Designing a minibinder against UPF0303 protein CO731_02042

The target was UPF0303 protein CO731_02042.

Target sequence: MAAAEDLDKIAEQEDRLVFERFDEAVAFDIGAAIRARGLSENFPIIVYIRLWDRALFYCALPGSTVNNTEWARRKINVVRTFHRSSYRMVLQKSRTDRTFPVGDALPIDDYVLAGGGFPIRVKGVGVVGAIAVSGLPERQDHEVVVAALCAHLGIPGDELALPPVSSS

Starting minibinder sequence: GPDPFENYTPEEEALSVMMKQLRRAASDLALEALRHGDEEAAEAAAALVALADRLEDVLWDLIDERAAREDGDDDSEDDRRRRRRRWR

The two are predicted to dock like this:
């Protein structure tokens, strides 16, 4: 129900949130914007942005823990493996224990089904890295990333935001 | 019936592993293309993604066929539609 609507919107997010160029300066600008928002809204998060061969941005805000850092790493591994946001994988796999099914043959310590990781896709090039936020409920971790990407790319955030959660 | 995405057959597992390996290789080539403006690397990365996508389609077909077989007459079009949506 809500998961099906989220899946449709996430597919749109991943198709549209595509960079023309991506480099160290872009990573810093996006990371700094998320940090500023996290400080303003008192989010106990970490922000981790990397290309597959090296980290480009990392910050830990007050209240974050080593688990957030480890989960950010594991979310990035999911993006590298599936070329999909980690929240999309959560909804696709529909698991109760945040582990991938045995059939995926993935080391349990290096992967997690938790939202907040998102592919860095470059037009004409492919997926070159990932951005992850960890420290909020997983749907919100995902939305923090999407909002920052929208702002950076000049896409109105409400066009790509996940639909409101029903209160009924 | 059991969740068809929970336990893969050996064939499904092999396809799952292969498509993930292709995406991993495509990512490495994409990074090379980004770093050096290498159009050939970008084209190779795109080809690997296309192949991974084809394997993903085959994997879907196998999972869907198995789910339908295991549920028999109980497998409705609504059930199949829900499986397809989860796969996407």
């Amino acid at each position: 129900m809500a998961a099906a609507e989220d899946l449709d919107k996430i597919a749109e997010q991943e198709d549209r949130l595509v960079f023309e160029r991506f480099d160290e300066a872009v990573a810093f600008d996006i990371g700094a914007a998320i940090r500023a928002r996290g400080l303003s809204e008192n989010f106990p998060i970490i922000v981790y942005i990397r290309l597959w061969d090296r980290a480009l941005f990392y910050c830990a805000l007050p209240g974050s823990t080593v688990n957030n850092t480890e989960w950010a790493r594991r979310k990035i591994n999911v993006v590298r493996t599936f070329h999909r946001s980690s929240y999309r994988m959560v909804l696709q796999k529909s698991r109760t224990d945040r582990t991938f099914p045995v059939g995926d043959a993935l080391p349990i310590d290096d992967y997690v089904l938790a939202g907040g990781g998102f592919p860095i896709r470059v037009k004409g090039v492919g997926v070159v890295g990932a951005i992850a936020v960890s420290g909020l409920p997983e749907r919100q971790d995902h939305e923090v990333v999407v909002a920052a990407l929208c702002a950076h790319l000049g896409i109105p955030g409400d066009e790509l935001a996940l639909p409101p959660v029903s209160s009924s | 019936g059991p969740d068809p995405f929970e336990n893969y057959t050996p064939e499904e597992e092999a396809l799952s592993v292969m498509m993930k390996q292709l995406r991993r290789a495509a990512s490495d080539l994409a990074l090379e293309a980004l770093r050096h403006g290498d159009e050939e690397a970008a084209e190779a990365a795109a080809a690997l993604v296309a192949l991974a996508d084809r394997l993903e389609d085959v994997l879907w077909d196998l999972i869907d066929e198995r789910a339908a077989r295991e549920d028999g007459d109980d497998d409705s079009e609504d059930d199949r539609r829900r499986r397809r949506r989860r796969w996407r």

All structures and binding outcomes here are computed predictions, untested by experiment.

The first step combined E6W and L34F. In a binder loop, E6 had formed a salt bridge with target R95, while L34, in helix 1, had packed against target V122 and V128. By the model, the variant was much less likely to bind than the starting design. It had no reliable docked position, so its contacts could not be read. Losing the charge pair or crowding the valines with a rigid ring could each have been responsible.

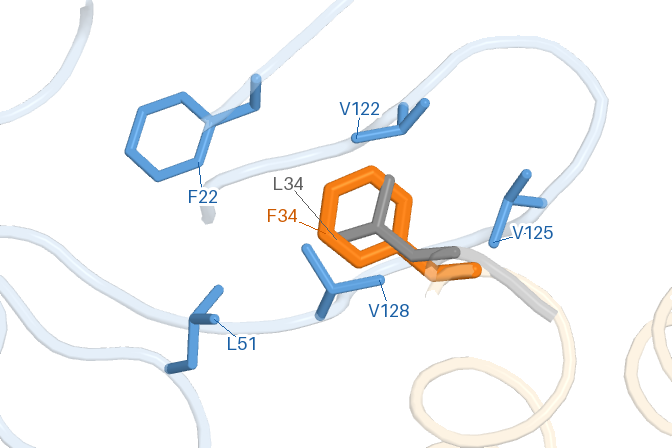
L34F beside target V122 and V128, with the old side chain gray, the new one orange and target residues blue. These views use one predicted model apiece and draw its polar contacts as dashes; the text counts only contacts that most of the models share.

Returning to the starting design, step 2 made L34M, A42Q and W87F. L34 had rested on the two target valines, A42 in helix 2 had grazed target G124, and the backbone of W87 in helix 3 had hydrogen-bonded to target R84 and Q92. The model judged this variant less likely to bind. Q42 reached target V125, but M34 lost V122 and F87 lost R84. Binder R23 and E32 also came near like charges, target R84 and D53. Thinner packing and repulsion may both have counted against it.

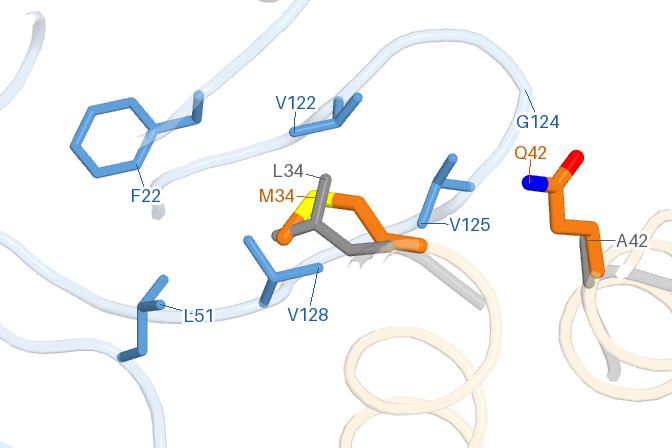
L34M and A42Q near target V122, G124, V125 and V128.

Step 3 made the single mutation R23T in helix 1. The arginine had packed against target F82 and H83, with its backbone hydrogen-bonded to H83. The change made binding more likely, by the model, and was kept. T23 preserved those contacts and added packing against target T81. A short, branched side chain probably fitted this surface more closely, and it removed a positive charge from a region bordered by target R80 and R84.

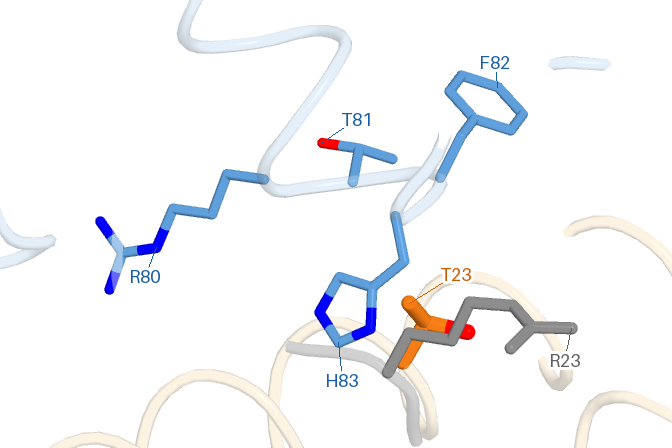
R23T against target T81, F82 and H83.

Step 4 added S16N and S27G, both in helix 1. S16 had hydrogen-bonded to target D104. S27 had packed on target W52 and hydrogen-bonded to H83 and the backbone of R80. The model rated the pair more likely to bind than the best design so far, and both were carried forward. N16 retained the bond to D104, while G27 only brushed target W52, H83 and V127. Further along, binder L31 gained packing on target V128, and binder L34 on V122. Removing the serine side chain may have let the helix settle closer, although the two mutations were not separated here.

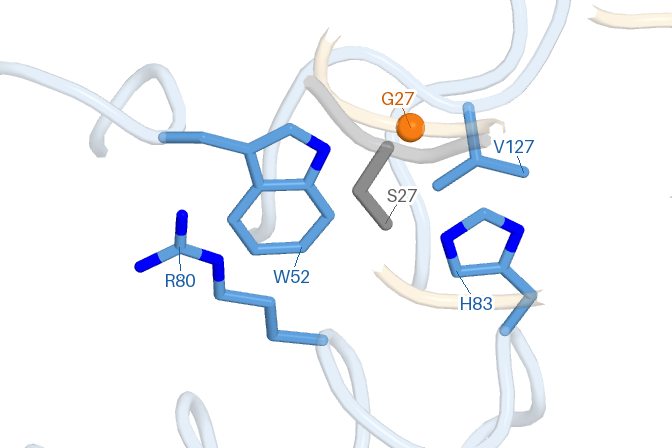
S27G among target W52, R80, H83 and V127.

Next came Y8L and V17D. Y8, in the binder's N-terminal loop, had packed on target G103, whereas V17 in helix 1 had no lasting target contact. Again the predicted likelihood of binding rose, and this became the best design so far. L8 still covered G103, and D17 remained out of contact. The gains lay nearby: binder D3 formed a salt bridge with target R95 and packed on P101, and binder F5 made a backbone-to-backbone hydrogen bond with G103, though binder L31 lost target V128. The smaller leucine perhaps gave the loop room to lie against the target.

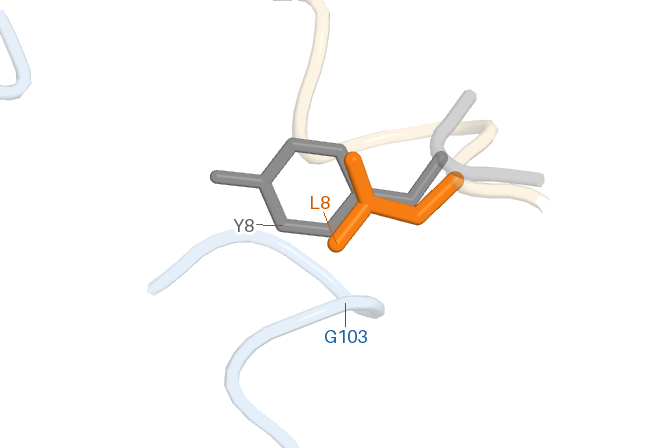
Y8L next to target G103.

In step 6, L8A was paired with A42S. L8 had packed on target G103, and A42 had lightly touched target G124. The result was less likely to bind, by the model, and was set aside. S42 gained a hydrogen bond to the G124 backbone, but A8 no longer held a target contact. Binder E6 also lost its packing on target P101, and binder N16 its bond to the G103 backbone. Alanine was probably too short to support the loop, a cost the new serine bond did not appear to repay.

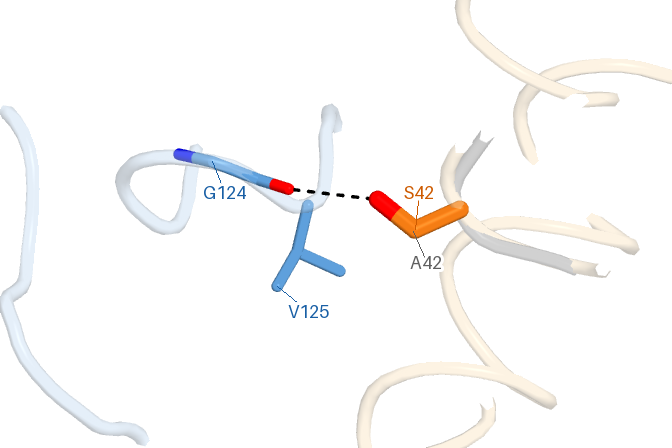
A42S beside target G124 and V125.

Step 7 introduced D3Y, E6Y and N16Y. Both acidic loop residues had formed salt bridges with target R95 and packed on P101, while N16 had hydrogen-bonded to target D104 and the G103 backbone. The tyrosines left the design less likely to bind in the model. Y6 packed on R95 and P101, Y16 packed on target F82 and D104, and both hydrogen-bonded to target K93. However, Y3 made no stable contact, and binder F5 lost its hold on P101 and G103. The added aromatic contacts seemed a poor exchange for the charge pairs and backbone bonds.

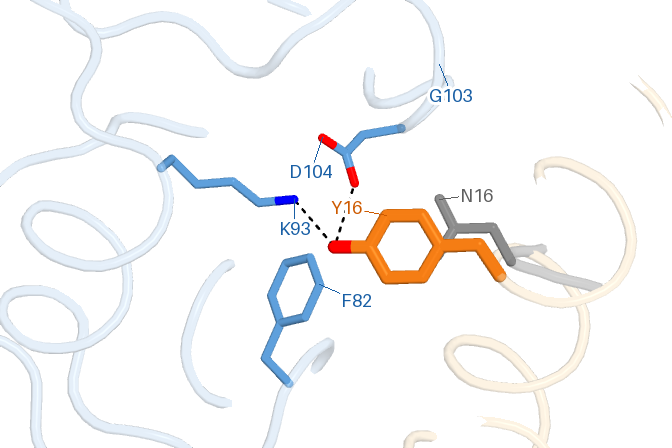
N16Y among target F82, K93, G103 and D104.

Step 8 tested F5G, N16H and E56M. F5 had packed on target P101 and bonded to G103 through its backbone, N16 had bonded to target G103 and D104, and E56 in helix 2 had just reached target R84. By the model, binding became far less likely. G5 only skimmed P101 and G103, H16 packed on D104 without hydrogen bonding, and M56 had no persistent contact. Binder D3 also lost target R95 and P101. Glycine removes a ring and frees the backbone, so it may have loosened the whole loop, though the other mutations could have contributed.

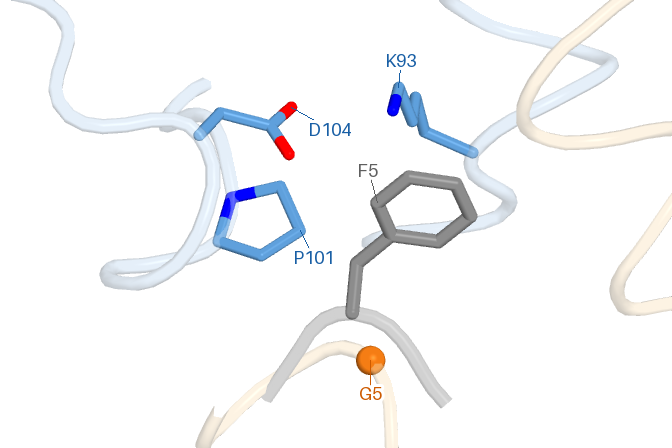
F5G near target K93, P101 and D104.

Step 9 changed only the binder's C-terminal residue, with R88Q. Its backbone had hydrogen-bonded to target R84. The model found the variant about as likely to bind as before, so the arginine stayed. The Q88 backbone bonded instead to target R88 and Q92, and binder R86 gained a bond to the backbone of target K93. Because the terminal residue bonded through its main chain, its side chain probably mattered little.

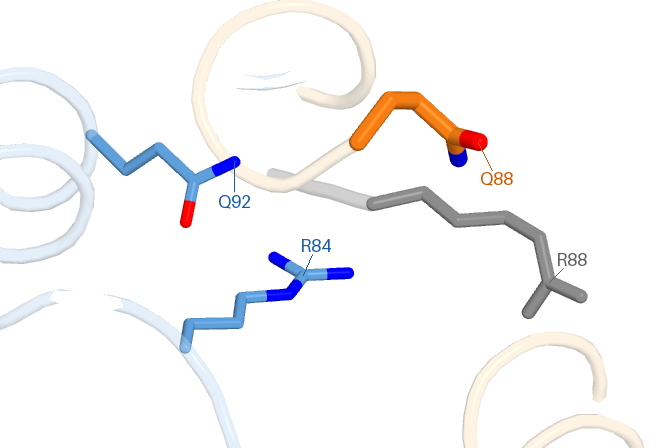
R88Q near target R84 and Q92.

Step 10 brought together R24I, R35Q and W87R. In helix 1, R24 had packed on target T81 and hydrogen-bonded to T81 and Y111, while R35 had formed a salt bridge with target D53 but lay close to positively charged R54. W87 had packed on target Q92 and K93 and bonded to R84 through its backbone. This combination was more likely to bind, by the model, and all three mutations were kept. I24 packed on target R80 and T81, Q35 hydrogen-bonded to D53, and binder L31 regained target V128. R87 made only glancing contact with R84 and Q92. Removing positive charges near R80 and R54 plausibly helped, but no one mutation could be credited.

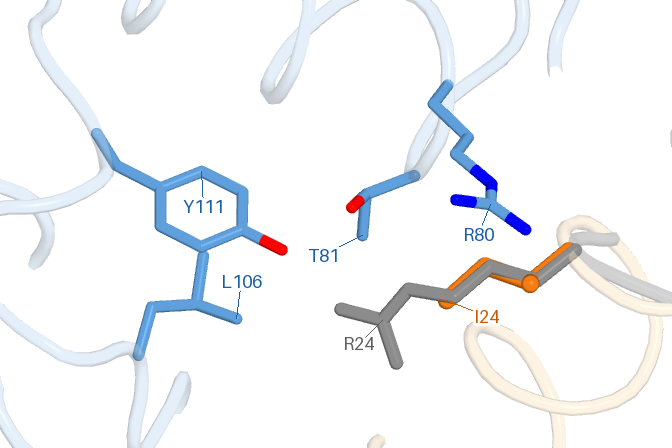
R24I among target R80, T81, L106 and Y111.

Step 11 tried L8S, E13D and L31N. L8 had covered target G103, E13 in helix 1 had no regular contact, and L31 had nestled among target L51, W52, D53 and V128. The model scored the new sequence as less likely to bind than the best design so far. S8 and D13 only grazed G103. N31 kept V128 and hydrogen-bonded to D53 but lost L51 and W52, while binder Q35 switched from D53 to R54. Replacing leucines with small polar residues probably sacrificed useful nonpolar packing.

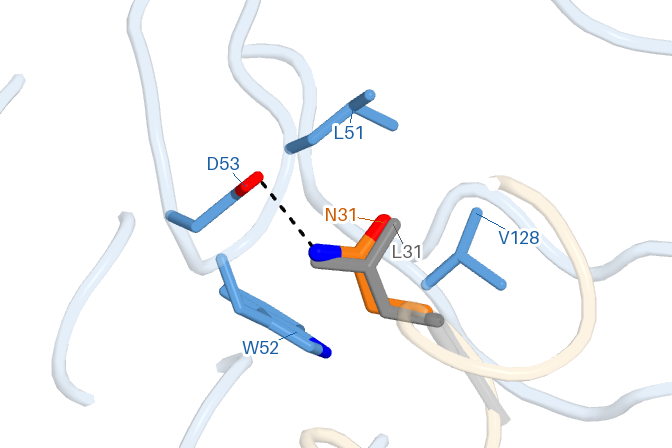
L31N among target L51, W52, D53 and V128.

Step 12 made K20A and A30R in helix 1. K20 had packed on target T81 and F82 and engaged D104 through a salt bridge and a hydrogen bond to its backbone. A30 had sat against target V125 and G126. The variant came out much less likely to bind, by the model, and was dropped. No dependable binding arrangement emerged. Alanine could replace neither the reach nor the charge of lysine, and arginine may have been too large for position 30; either could explain the result.

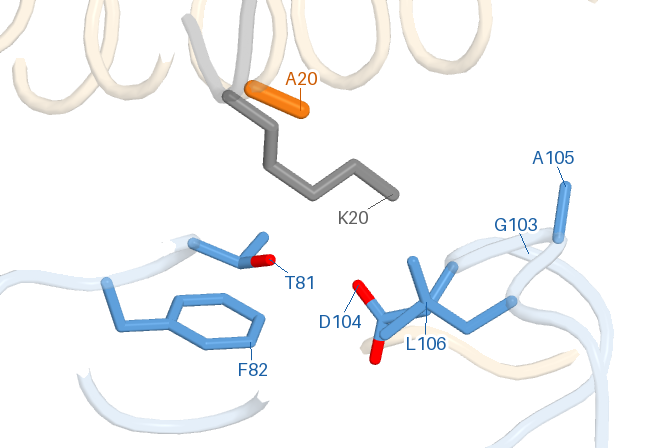
K20A, laid onto the earlier design's pose, near target T81, F82 and D104.

In step 13 the mutations were F5Q, E6R and L34M. F5 had contacted target P101 and G103, E6 target R95 and P101, and L34 target V122 and V128. Together they made the design less likely to bind, in the model's estimate. M34 traded V122 for target F22 and L51, but Q5 and R6 both lost steady contact. The salt bridges from binder D3 to target R95 and from binder K20 to target D104 disappeared too. Losing the ring and reversing a charge beside R95 probably dislodged the loop, leaving the methionine's own effect uncertain.

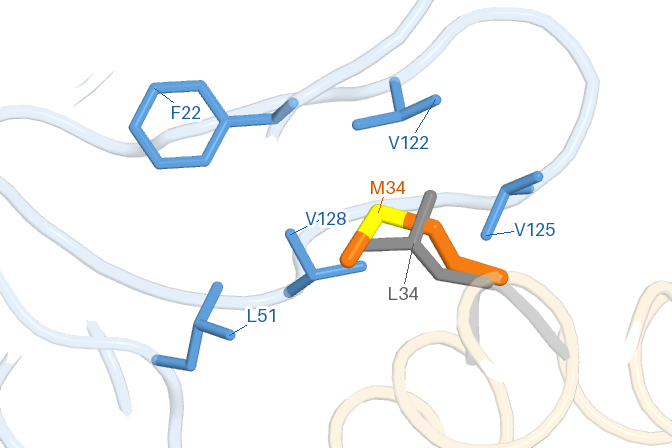
L34M among target F22, L51, V122 and V128.

Step 14 paired L8F with A26T. L8 had packed on target G103, and A26 in helix 1 had made slight contact with target H83. Binding was far less likely for this variant, by the model. F8 still packed on G103, and T26 now packed on H83. Elsewhere, binder D3 lost target P101, binder N16 its bond to the G103 backbone, and binder K20 its salt bridge with target D104. The extra bulk may have pushed the binder out of register, though the contacts did not fully explain so large a drop.

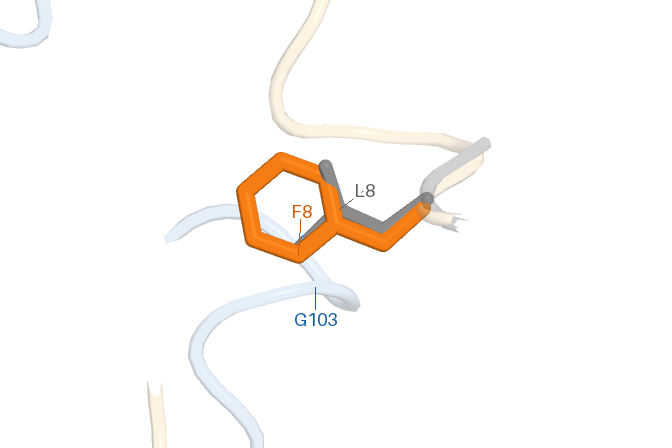
L8F next to target G103.

Step 15 restored two starting residues through N16S and D17V. N16 had hydrogen-bonded to target D104 and the G103 backbone, while D17 had no sustained contact. The modelled likelihood of binding was essentially unchanged, and the best design so far was retained. S16 kept the G103 bond, V17 brushed target A105, and binder F5 gained packing on G103 and D104. This suggested that the earlier gains owed more to S27G and Y8L than to their partners, although the two reversions might have offset each other.

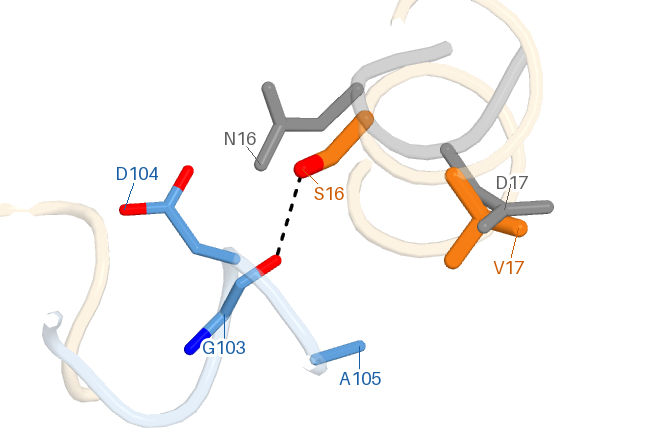
N16S and D17V near target G103, D104 and A105.

The best design overall was the one from step 10, carrying Y8L, S16N, V17D, R23T, R24I, S27G, R35Q and W87R. By the model, it was far more likely to bind than the starting design, and its interface was predicted with confidence.

Final minibinder sequence: GPDPFENLTPEEEALNDMMKQLTIAAGDLALEALQHGDEEAAEAAAALVALADRLEDVLWDLIDERAAREDGDDDSEDDRRRRRRRRR

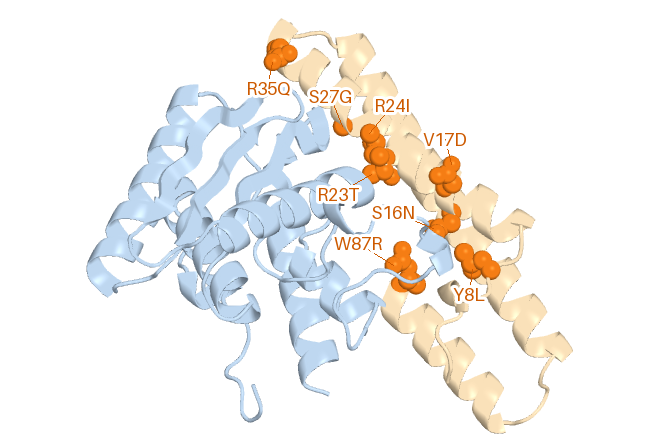
The final complex, with the target pale blue, the binder pale orange and side chains that differ from the start shown as orange spheres.

For this target, the predictions favored an interface carried by helix 1 and the N-terminal loop. In the helix, they favored lysine at 20 to pair with target D104, threonine at 23 and isoleucine at 24 against the target's R80 to H83 stretch, and aspartate at 28 opposite R80. Small residues suited 26, 27 and 30, leucines at 31 and 34 covered the nonpolar patch around target L51, V122 and V128, and neutral glutamine at 35 bonded to target D53. In the loop, they favored acidic residues at 3 and 6 facing target R95, phenylalanine at 5 on P101 and leucine at 8 over G103. Position 16 accepted a small hydrogen-bonding side chain, and the C-terminal position tolerated glutamine.

The predictions argued against positive charges beside the target's arginines, bulk where helix 1 lay close to the surface, and both smaller and aromatic replacements for binder L8. Most of these preferences came from combined mutations, and only R23T was shown to raise the predicted likelihood of binding on its own.